User: How does a small protein grip a surface where oily side chains lie among charged and polar ones? Covering them displaces water, and buried polar groups need new partners. My target is a DUF2188 family protein from Dokdonella fugitiva, and the binder is a 90-residue helical miniprotein.

Target: MARHVMHVAQREDDGLWHIEVDGASIAKFPQEIEAELAAMARGNELLAQGRQCELIVYDTHGVVDRWVPFGYDDLADREGRTRWLAT

Starting binder: MAREYLEREFSELLSSDLSDEDREFAESMRDLFLTLVDSAGSPDALAEVDAVMEEFAEQARNVPPESLKVMKTITYLLVYVWQYVHRSQQ

Predicted complex (target, then binder):
């Protein structure tokens, strides 16, 4: 089954934080944390439907800042796959 | 276990340099999240974690810059708790 990947990044043209799937913006927000929360809520909805997905958050320089996988069997996974990639 | 994971993550957060307001908030969220995980099989926990998610989404518009890192950390842990509670209903 194809994996659903959400990208959260700030676009330079409007300065807003976009949730992108397959290169298309599906939502946009003034602040990063708003976009992250919305993406996580959607990831939880997909997980409730039995779908796996992941969220990739980029900083303002285009570098991966966070990677949040959804749908692991062990939610207490401590190797950091479900942790924030703090910088 | 979910409780041990949350205790470790909140302990790490609380050991960092936090304002009094952020520390108090983080301590309150730790207590709430542990309670939710401990009661995860109950319908009350399901309703509560959904309500907390909605409140966080609403408050996200007004997070001051100095609190952003703390809020992002707690938000990630809330997502973990949300998933844990929802899976425990099955």
């Amino acid at each position: 089954m194809a994996r659903h990947v959400m990208h959260v990044a700030q676009r330079e043209d409007d300065g807003l934080w976009h949730i992108e799937v397959d290169g298309a913006s599906i939502a946009k927000f003034p602040q990063e944390i708003e976009a992250e929360l919305a993406a996580m809520a959607r990831g939880n909805e997909l997980l409730a439907q039995g779908r796996q997905c992941e969220l990739i958050v980029y900083d303002t320089h285009g570098v991966v800042d966070r990677w949040v996988p959804f749908g692991y069997d062990d939610l207490a996974d401590r190797e950091g796959r479900t942790r924030w990639l703090a910088t | 276990m979910a409780r041990e994971y949350l205790e470790r993550e909140f302990s790490e957060l609380l050991s960092s340099d936090l304002s009094d307001e952020d520390r108090e908030f983080a301590e309150s969220m730790r207590d709430l999240f542990l309670t939710l995980v401990d009661s995860a099989g109950s319908p009350d926990a399901l309703a509560e974690v959904d309500a907390v998610m909605e409140e966080f989404a609403e408050q996200a518009r007004n997070v001051p810059p100095e609190s952003l890192k703390v809020m992002k950390t707690i938000t990630y842990l809330l997502v973990y708790v949300w998933q844990y509670v929802h899976r425990s209903q099955q």

Advisor: Nothing here is measured: the structures and all effects on binding are computed. Each variant carries mutations in the binder and is compared with the template, the best design up to that point.

User: Is Arg8 to His, Glu9 to Pro, Lys72 to Ala and Arg87 to Asn an upgrade?

Advisor: No, a predicted downgrade, with no reliable placement on the target. Lys72 forms salt bridges with target Glu32, Glu36 and Asp65, which alanine cannot do. Arg87 rests against target Asp73, while Arg8 and Glu9 lack stable contacts. Lost charge pairing is a plausible cause, but proline could also disrupt the first helix.

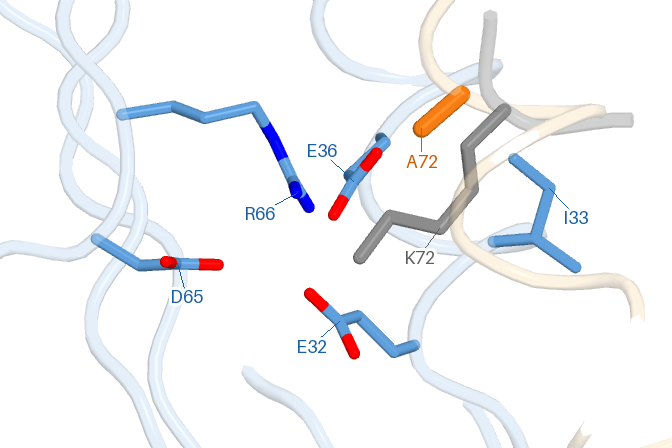
Lys72 to Ala near target Glu32, Glu36 and Asp65, with the old side chain gray, the new one orange and target residues blue. Only one of the repeated predictions is pictured each time, with dashes for its possible hydrogen bonds; some don't hold up in repeat predictions, and the text doesn't count them.

User: Does combining Asn62 to Tyr, Lys72 to Ala, Tyr76 to Gln and Gln83 to Leu improve binding?

Advisor: No, predicted binding worsens, and the pose is uncertain. Besides the lysine's charge, this removes the Tyr76 ring from target Val68 and Trp84, and the Gln83 amide that hydrogen-bonds to target Asn44. Any of these losses could matter.

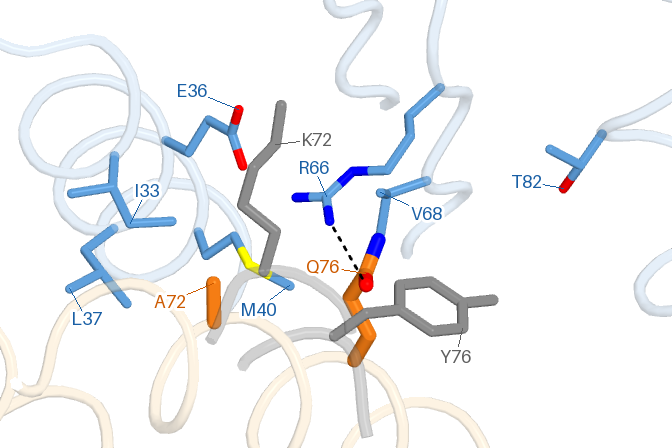
Tyr76 to Gln and Lys72 to Ala, with target Glu36, Arg66 and Val68.

User: Does the Gln83 to Met variant lose affinity?

Advisor: Yes, predicted affinity is lost, along with a dependable pose. Gln83 lies against target Phe70 and Leu75 while bonding to Asn44. Methionine has similar reach but no amide, suggesting that this position needs hydrogen bonding as well as bulk.

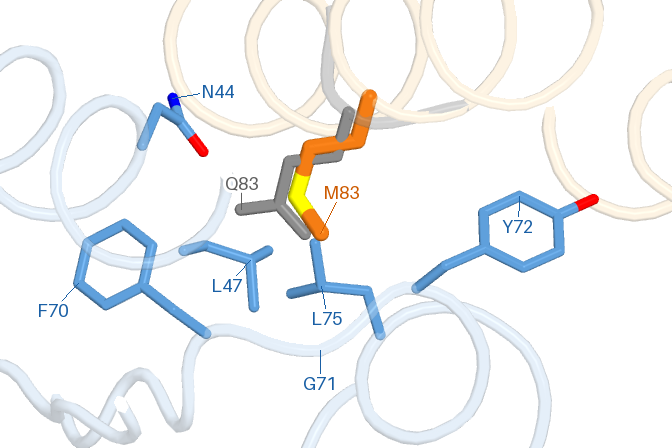
Gln83 to Met beside target Asn44, Phe70 and Leu75.

User: Imagine changing only Tyr84 to Ala. How would affinity compare?

Advisor: It is predicted to be higher, and this becomes the template. Neither residue holds a lasting contact with the target, and neighboring Gln83 loses its contact with target Phe70, so the contacts don't explain the gain.

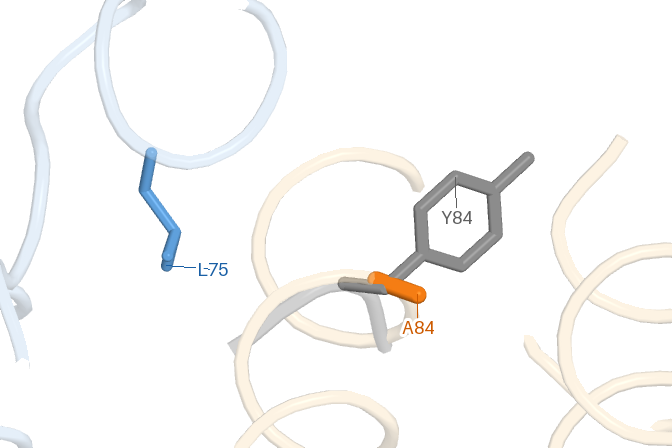
Tyr84 to Ala, with target Leu75.

User: I need a binder at least as good as this template. Does Tyr5 to Leu, Glu12 to Gln, Ala60 to Trp and Val79 to Thr clear that bar?

Advisor: No, it is predicted to fall far short, with no trustworthy pose. Ala60 sits against target Ile33 and Glu34, where tryptophan may not fit. Val79 touches target Met40 and Phe70, and threonine swaps one of its methyls for a hydroxyl. The mutations' separate effects are unknown.

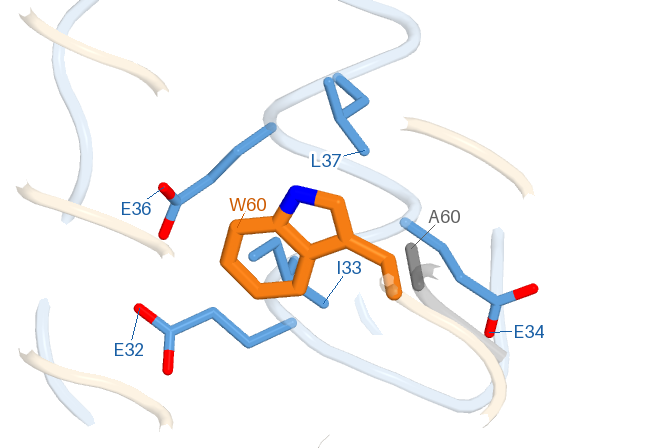
Ala60 to Trp near target Ile33 and Glu34, with the variant laid onto the earlier design's pose.

User: With Phe56 to Thr, Ala57 to Val, Arg61 to Asp and Tyr76 to Trp, is binding less or more avid?

Advisor: Less avid, the model predicts. Trp76 keeps a hydrogen bond to target Glu36, loses one to Arg66, and spreads onto Leu55, Val57 and Trp84. Binder Val57 now meets target Leu37, but Thr56 only grazes it, where phenylalanine made solid contact. Asp61 also puts negative charge near target Glu34. These costs may outweigh the added packing.

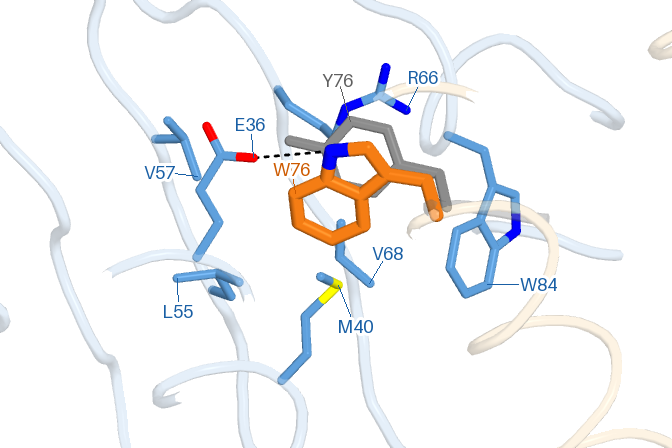
Tyr76 to Trp among target Glu36, Met40, Arg66, Val68 and Trp84.

User: Is Glu12 to Ile, Arg61 to Ala, Leu68 to Ala and Tyr80 to Ala an upgrade?

Advisor: No, a large predicted downgrade, without a credible docking position. The alanines trim Arg61 away from target Glu34 and Leu68 away from target Ile33. Glu12 and Tyr80 have no persistent target contacts here, though changing them could affect the binder's own fold.

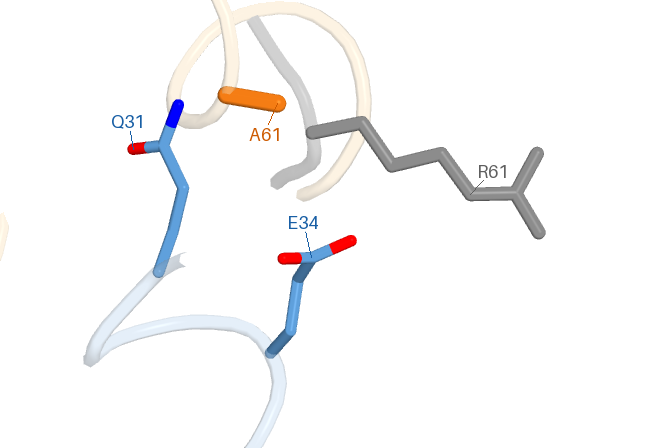
Arg61 to Ala beside target Gln31 and Glu34.

User: Does the set Ala60 to Val, Arg61 to Ile, Tyr80 to Ile and His86 to Asn improve binding?

Advisor: No, it is computed to make binding worse. The backbone around Val60 gains hydrogen bonds to target Gln31, and Ile80 reaches target Leu75. However, positions 60 and 61 leave target Glu34, Asn86 scarcely reaches target Leu47 where histidine rested, and Tyr76 comes off target Met40. The new bonds apparently do not repay the lost packing.

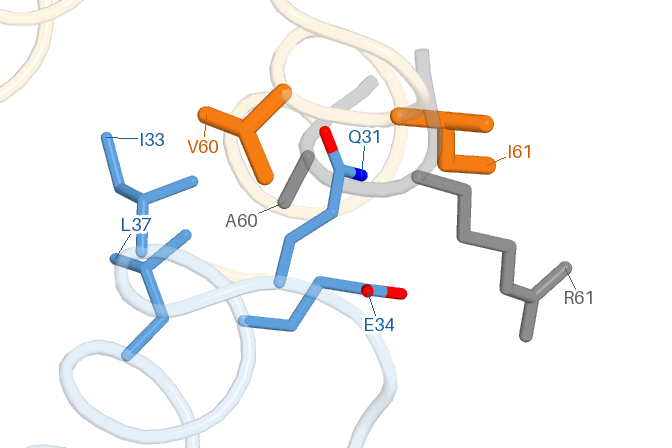
Ala60 to Val and Arg61 to Ile near target Gln31, Ile33, Glu34 and Leu37.

User: Does the variant with Ala57 to Gln, Arg61 to Lys, Val79 to Asn and Tyr80 to Phe lose affinity?

Advisor: No, it gains a great deal of predicted affinity and becomes the template. Asn79 keeps valine's contacts with target Met40 and Phe70 and adds a hydrogen bond to Asn44. Phe80 settles against target Trp84 and Leu85, Lys61 makes a backbone hydrogen bond to target Gln31, and Gln83 regains target Phe70. Gln57 makes only light contact. An amide seems well suited to the border between oily and polar surface, but no single mutation can take the credit.

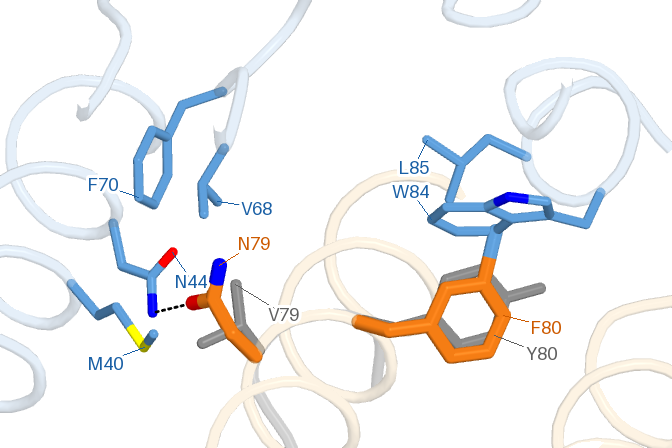
Val79 to Asn and Tyr80 to Phe, with target Met40, Asn44, Phe70, Trp84 and Leu85.

User: Suppose the only difference from this template is Lys72 to Gly. How does affinity compare?

Advisor: It is predicted to be much lower. The salt bridges to target Glu32, Glu36 and Asp65 vanish, contact with Ile33 fades, and the binder shifts, lifting His86 off target Leu47. This isolated mutation suggests that lysine anchors the helix at the acidic patch, although glycine may also destabilize the helix itself.

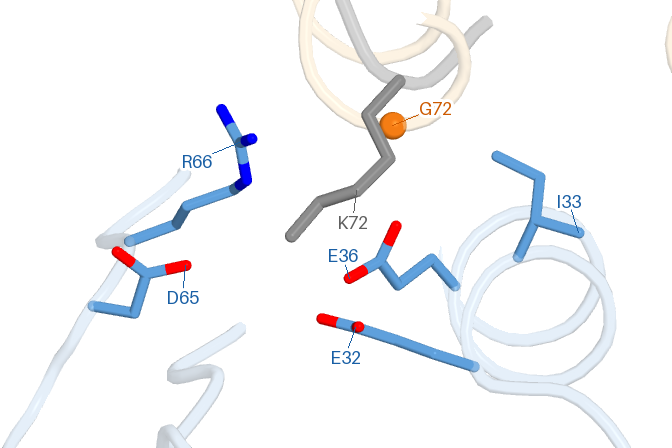
Lys72 to Gly opposite target Glu32, Ile33, Glu36 and Asp65.

User: Does Met1 to Phe, Lys61 to Gln, Lys72 to Ala and Phe80 to Tyr at least match the template?

Advisor: No, it falls far short in the prediction, and its placement is unresolved. The template's Met1 touches target Thr87, and Lys61 and Phe80 are also at the interface. Still, alanine favors helices and this variant suffers too, consistent with a need for the Lys72 side chain.

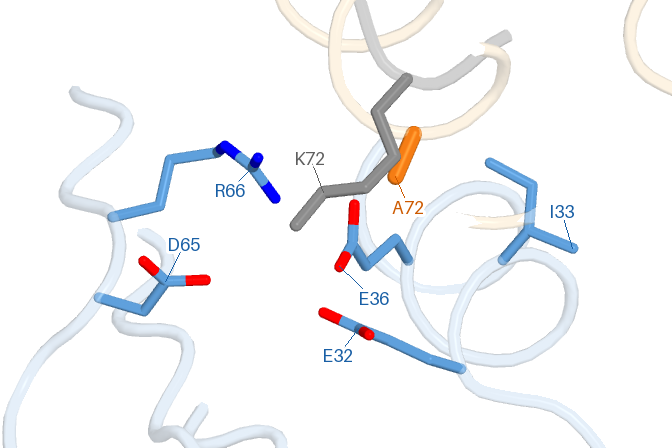
Lys72 to Ala near target Glu32, Glu36 and Asp65.

User: Is binding less or more avid with Tyr5 to Ala, Tyr76 to Arg, Asn79 to Ser and Phe80 to Tyr?

Advisor: Far less avid in the model, and the binder moves. Arg76 gives up tyrosine's hydrogen bond to target Glu36 and its packing against Met40 and Val68, and probably repels nearby target Arg66. The shorter Ser79 keeps target Met40 but loses Asn44 and Phe70. Positions 5 and 80 both leave target Trp84.

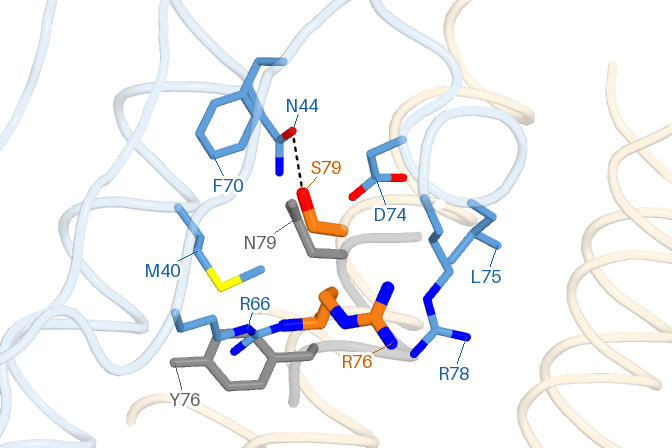
Tyr76 to Arg and Asn79 to Ser, with target Met40, Asn44, Arg66 and Phe70.

User: Is Tyr5 to Ile, Tyr76 to Thr, Asn79 to Met and Phe80 to Leu an upgrade?

Advisor: No, a steep predicted downgrade. Thr76 hydrogen-bonds to target Arg66 instead of Glu36. Met79 finds target Val68 and Trp84 but loses the bond to Asn44, and neither residue covers target Met40. Leu80 moves to target Leu75, while Lys72 ends up near the like charge of target Arg66. New oily contacts seem a poor substitute for the polar pairings.

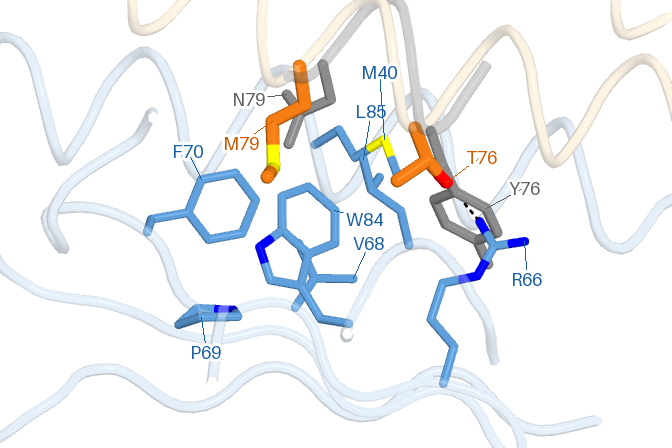
Asn79 to Met and Tyr76 to Thr among target Met40, Arg66, Val68, Phe70 and Trp84.

User: Does Trp82 to Gln improve binding?

Advisor: No, predicted binding gets worse. Tryptophan lies across target Asn44 and Leu47. Glutamine adds a hydrogen bond to Asn44 but leaves Leu47, so covering that leucine appears to be worth more than the extra bond.

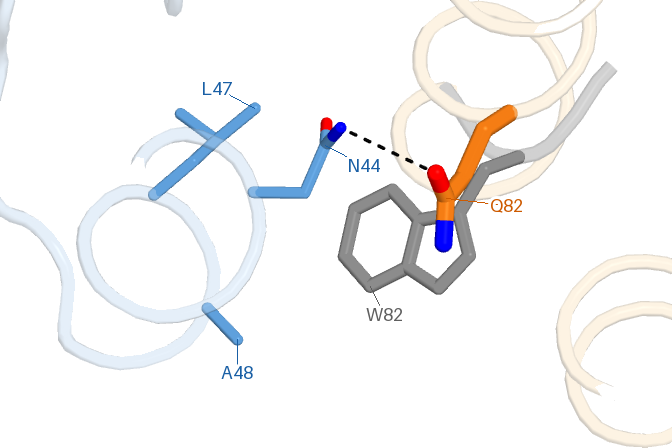
Trp82 to Gln beside target Asn44 and Leu47.

User: Does the variant with Met1 to Ser, Ser16 to Glu, Asp20 to Pro and Thr75 to Ser lose affinity?

Advisor: No, it gains predicted affinity and is the new template. Ser75 keeps target Leu37 but drops Ile33 and Met40, while neighboring Tyr76 now packs against target Glu36. Ser1 lets go of target Thr87, and positions 16 and 20 have no stable target contact. The smaller serine may let the helix settle differently, but the contacts offer no clear explanation.

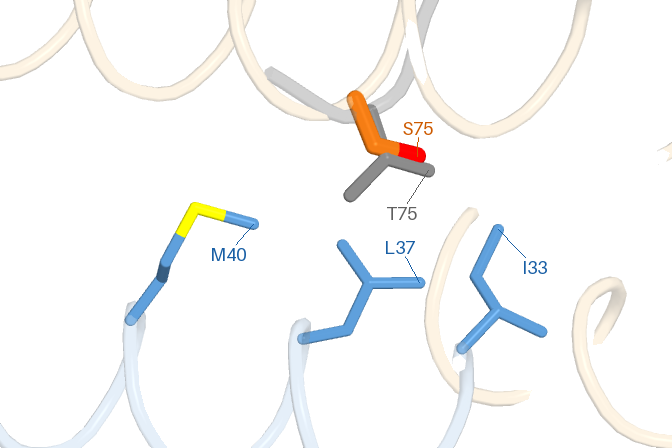
Thr75 to Ser with target Ile33, Leu37 and Met40.

User: Imagine Met53 to Val, Lys72 to Gly, Phe80 to Lys and Gln83 to Arg. How would affinity compare?

Advisor: Far lower, by prediction, with no convincing pose. In this template, Met53 covers target Met40 and Ala41, Lys72 pairs with target Glu32, and Gln83 hydrogen-bonds to the backbone of target Pro69. Phe80 no longer has a firm contact. Lys72 to Gly was damaging alone and could account for much of the loss.

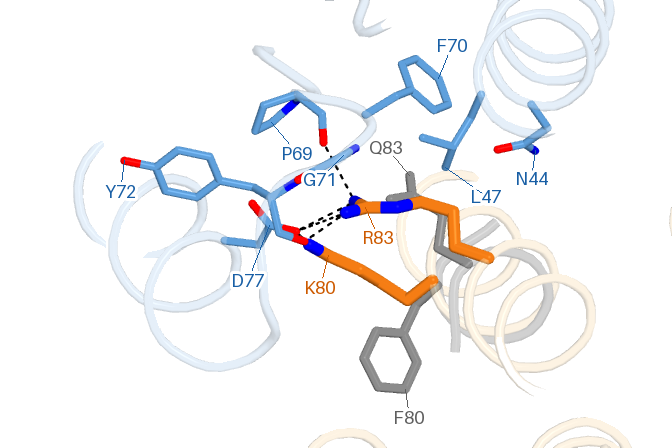
Gln83 to Arg and Phe80 to Lys near target Leu47, Pro69 and Phe70.

User: Is Val63 to Pro at least as good as the template?

Advisor: No, it is predicted to fall far short. Valine only brushes target Gln31, whereas proline presses against Gln31 and Ile33. Yet Ala60 and Lys61 lose their backbone hydrogen bonds to Gln31, and Tyr76 loses its packing against target Glu36. Proline's rigid ring probably reshapes the loop at its neighbors' expense.

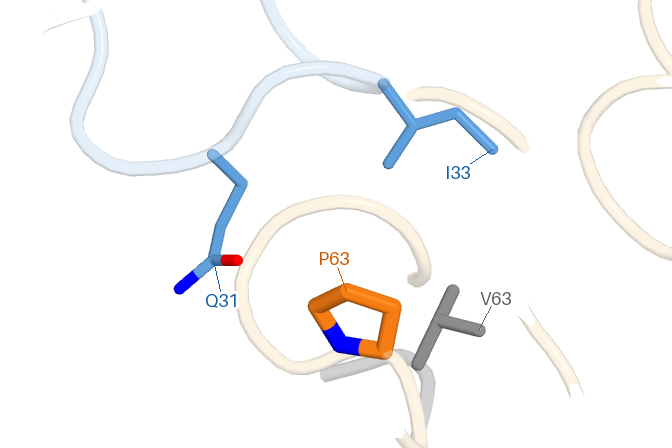
Val63 to Pro beside target Gln31 and Ile33.

User: Which design comes out best, and what does this target want?

Advisor: The best carries Met1 to Ser, Ser16 to Glu, Asp20 to Pro, Ala57 to Gln, Arg61 to Lys, Thr75 to Ser, Val79 to Asn, Tyr80 to Phe and Tyr84 to Ala. It is predicted to bind far better than the start, with a confidently modelled interface.

Its sequence: SAREYLEREFSELLSEDLSPEDREFAESMRDLFLTLVDSAGSPDALAEVDAVMEEFQEQAKNVPPESLKVMKTISYLLNFVWQAVHRSQQ

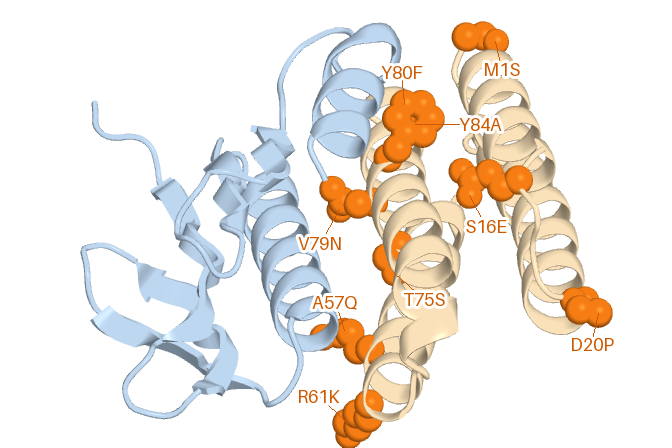
The final complex, with the target pale blue, the binder pale orange and side chains that differ from the start as orange spheres.

The predictions favor an interface carried by the binder's third and fourth helices. Single mutations give the clearest support to a positive lysine at 72, facing target Glu32; a large aromatic at 82, covering target Leu47; and an amide at 83, hydrogen-bonding beside target Phe70.

On less direct evidence, they favor tyrosine at 76, bonding to target Glu36 while covering Met40 and Val68, and asparagine at 79, joining Met40 and Phe70 packing to a bond with Asn44. Binder Met53, Phe56, a small Ala60 and His86 cover the target's exposed helical surface, while the backbone at 60 and 61 holds target Gln31.

The predictions argue against removing Lys72, placing proline at 63, or putting like charges near target Glu34 and Arg66. They also discourage adding a hydrogen bond or an oily contact at the cost of those already in place.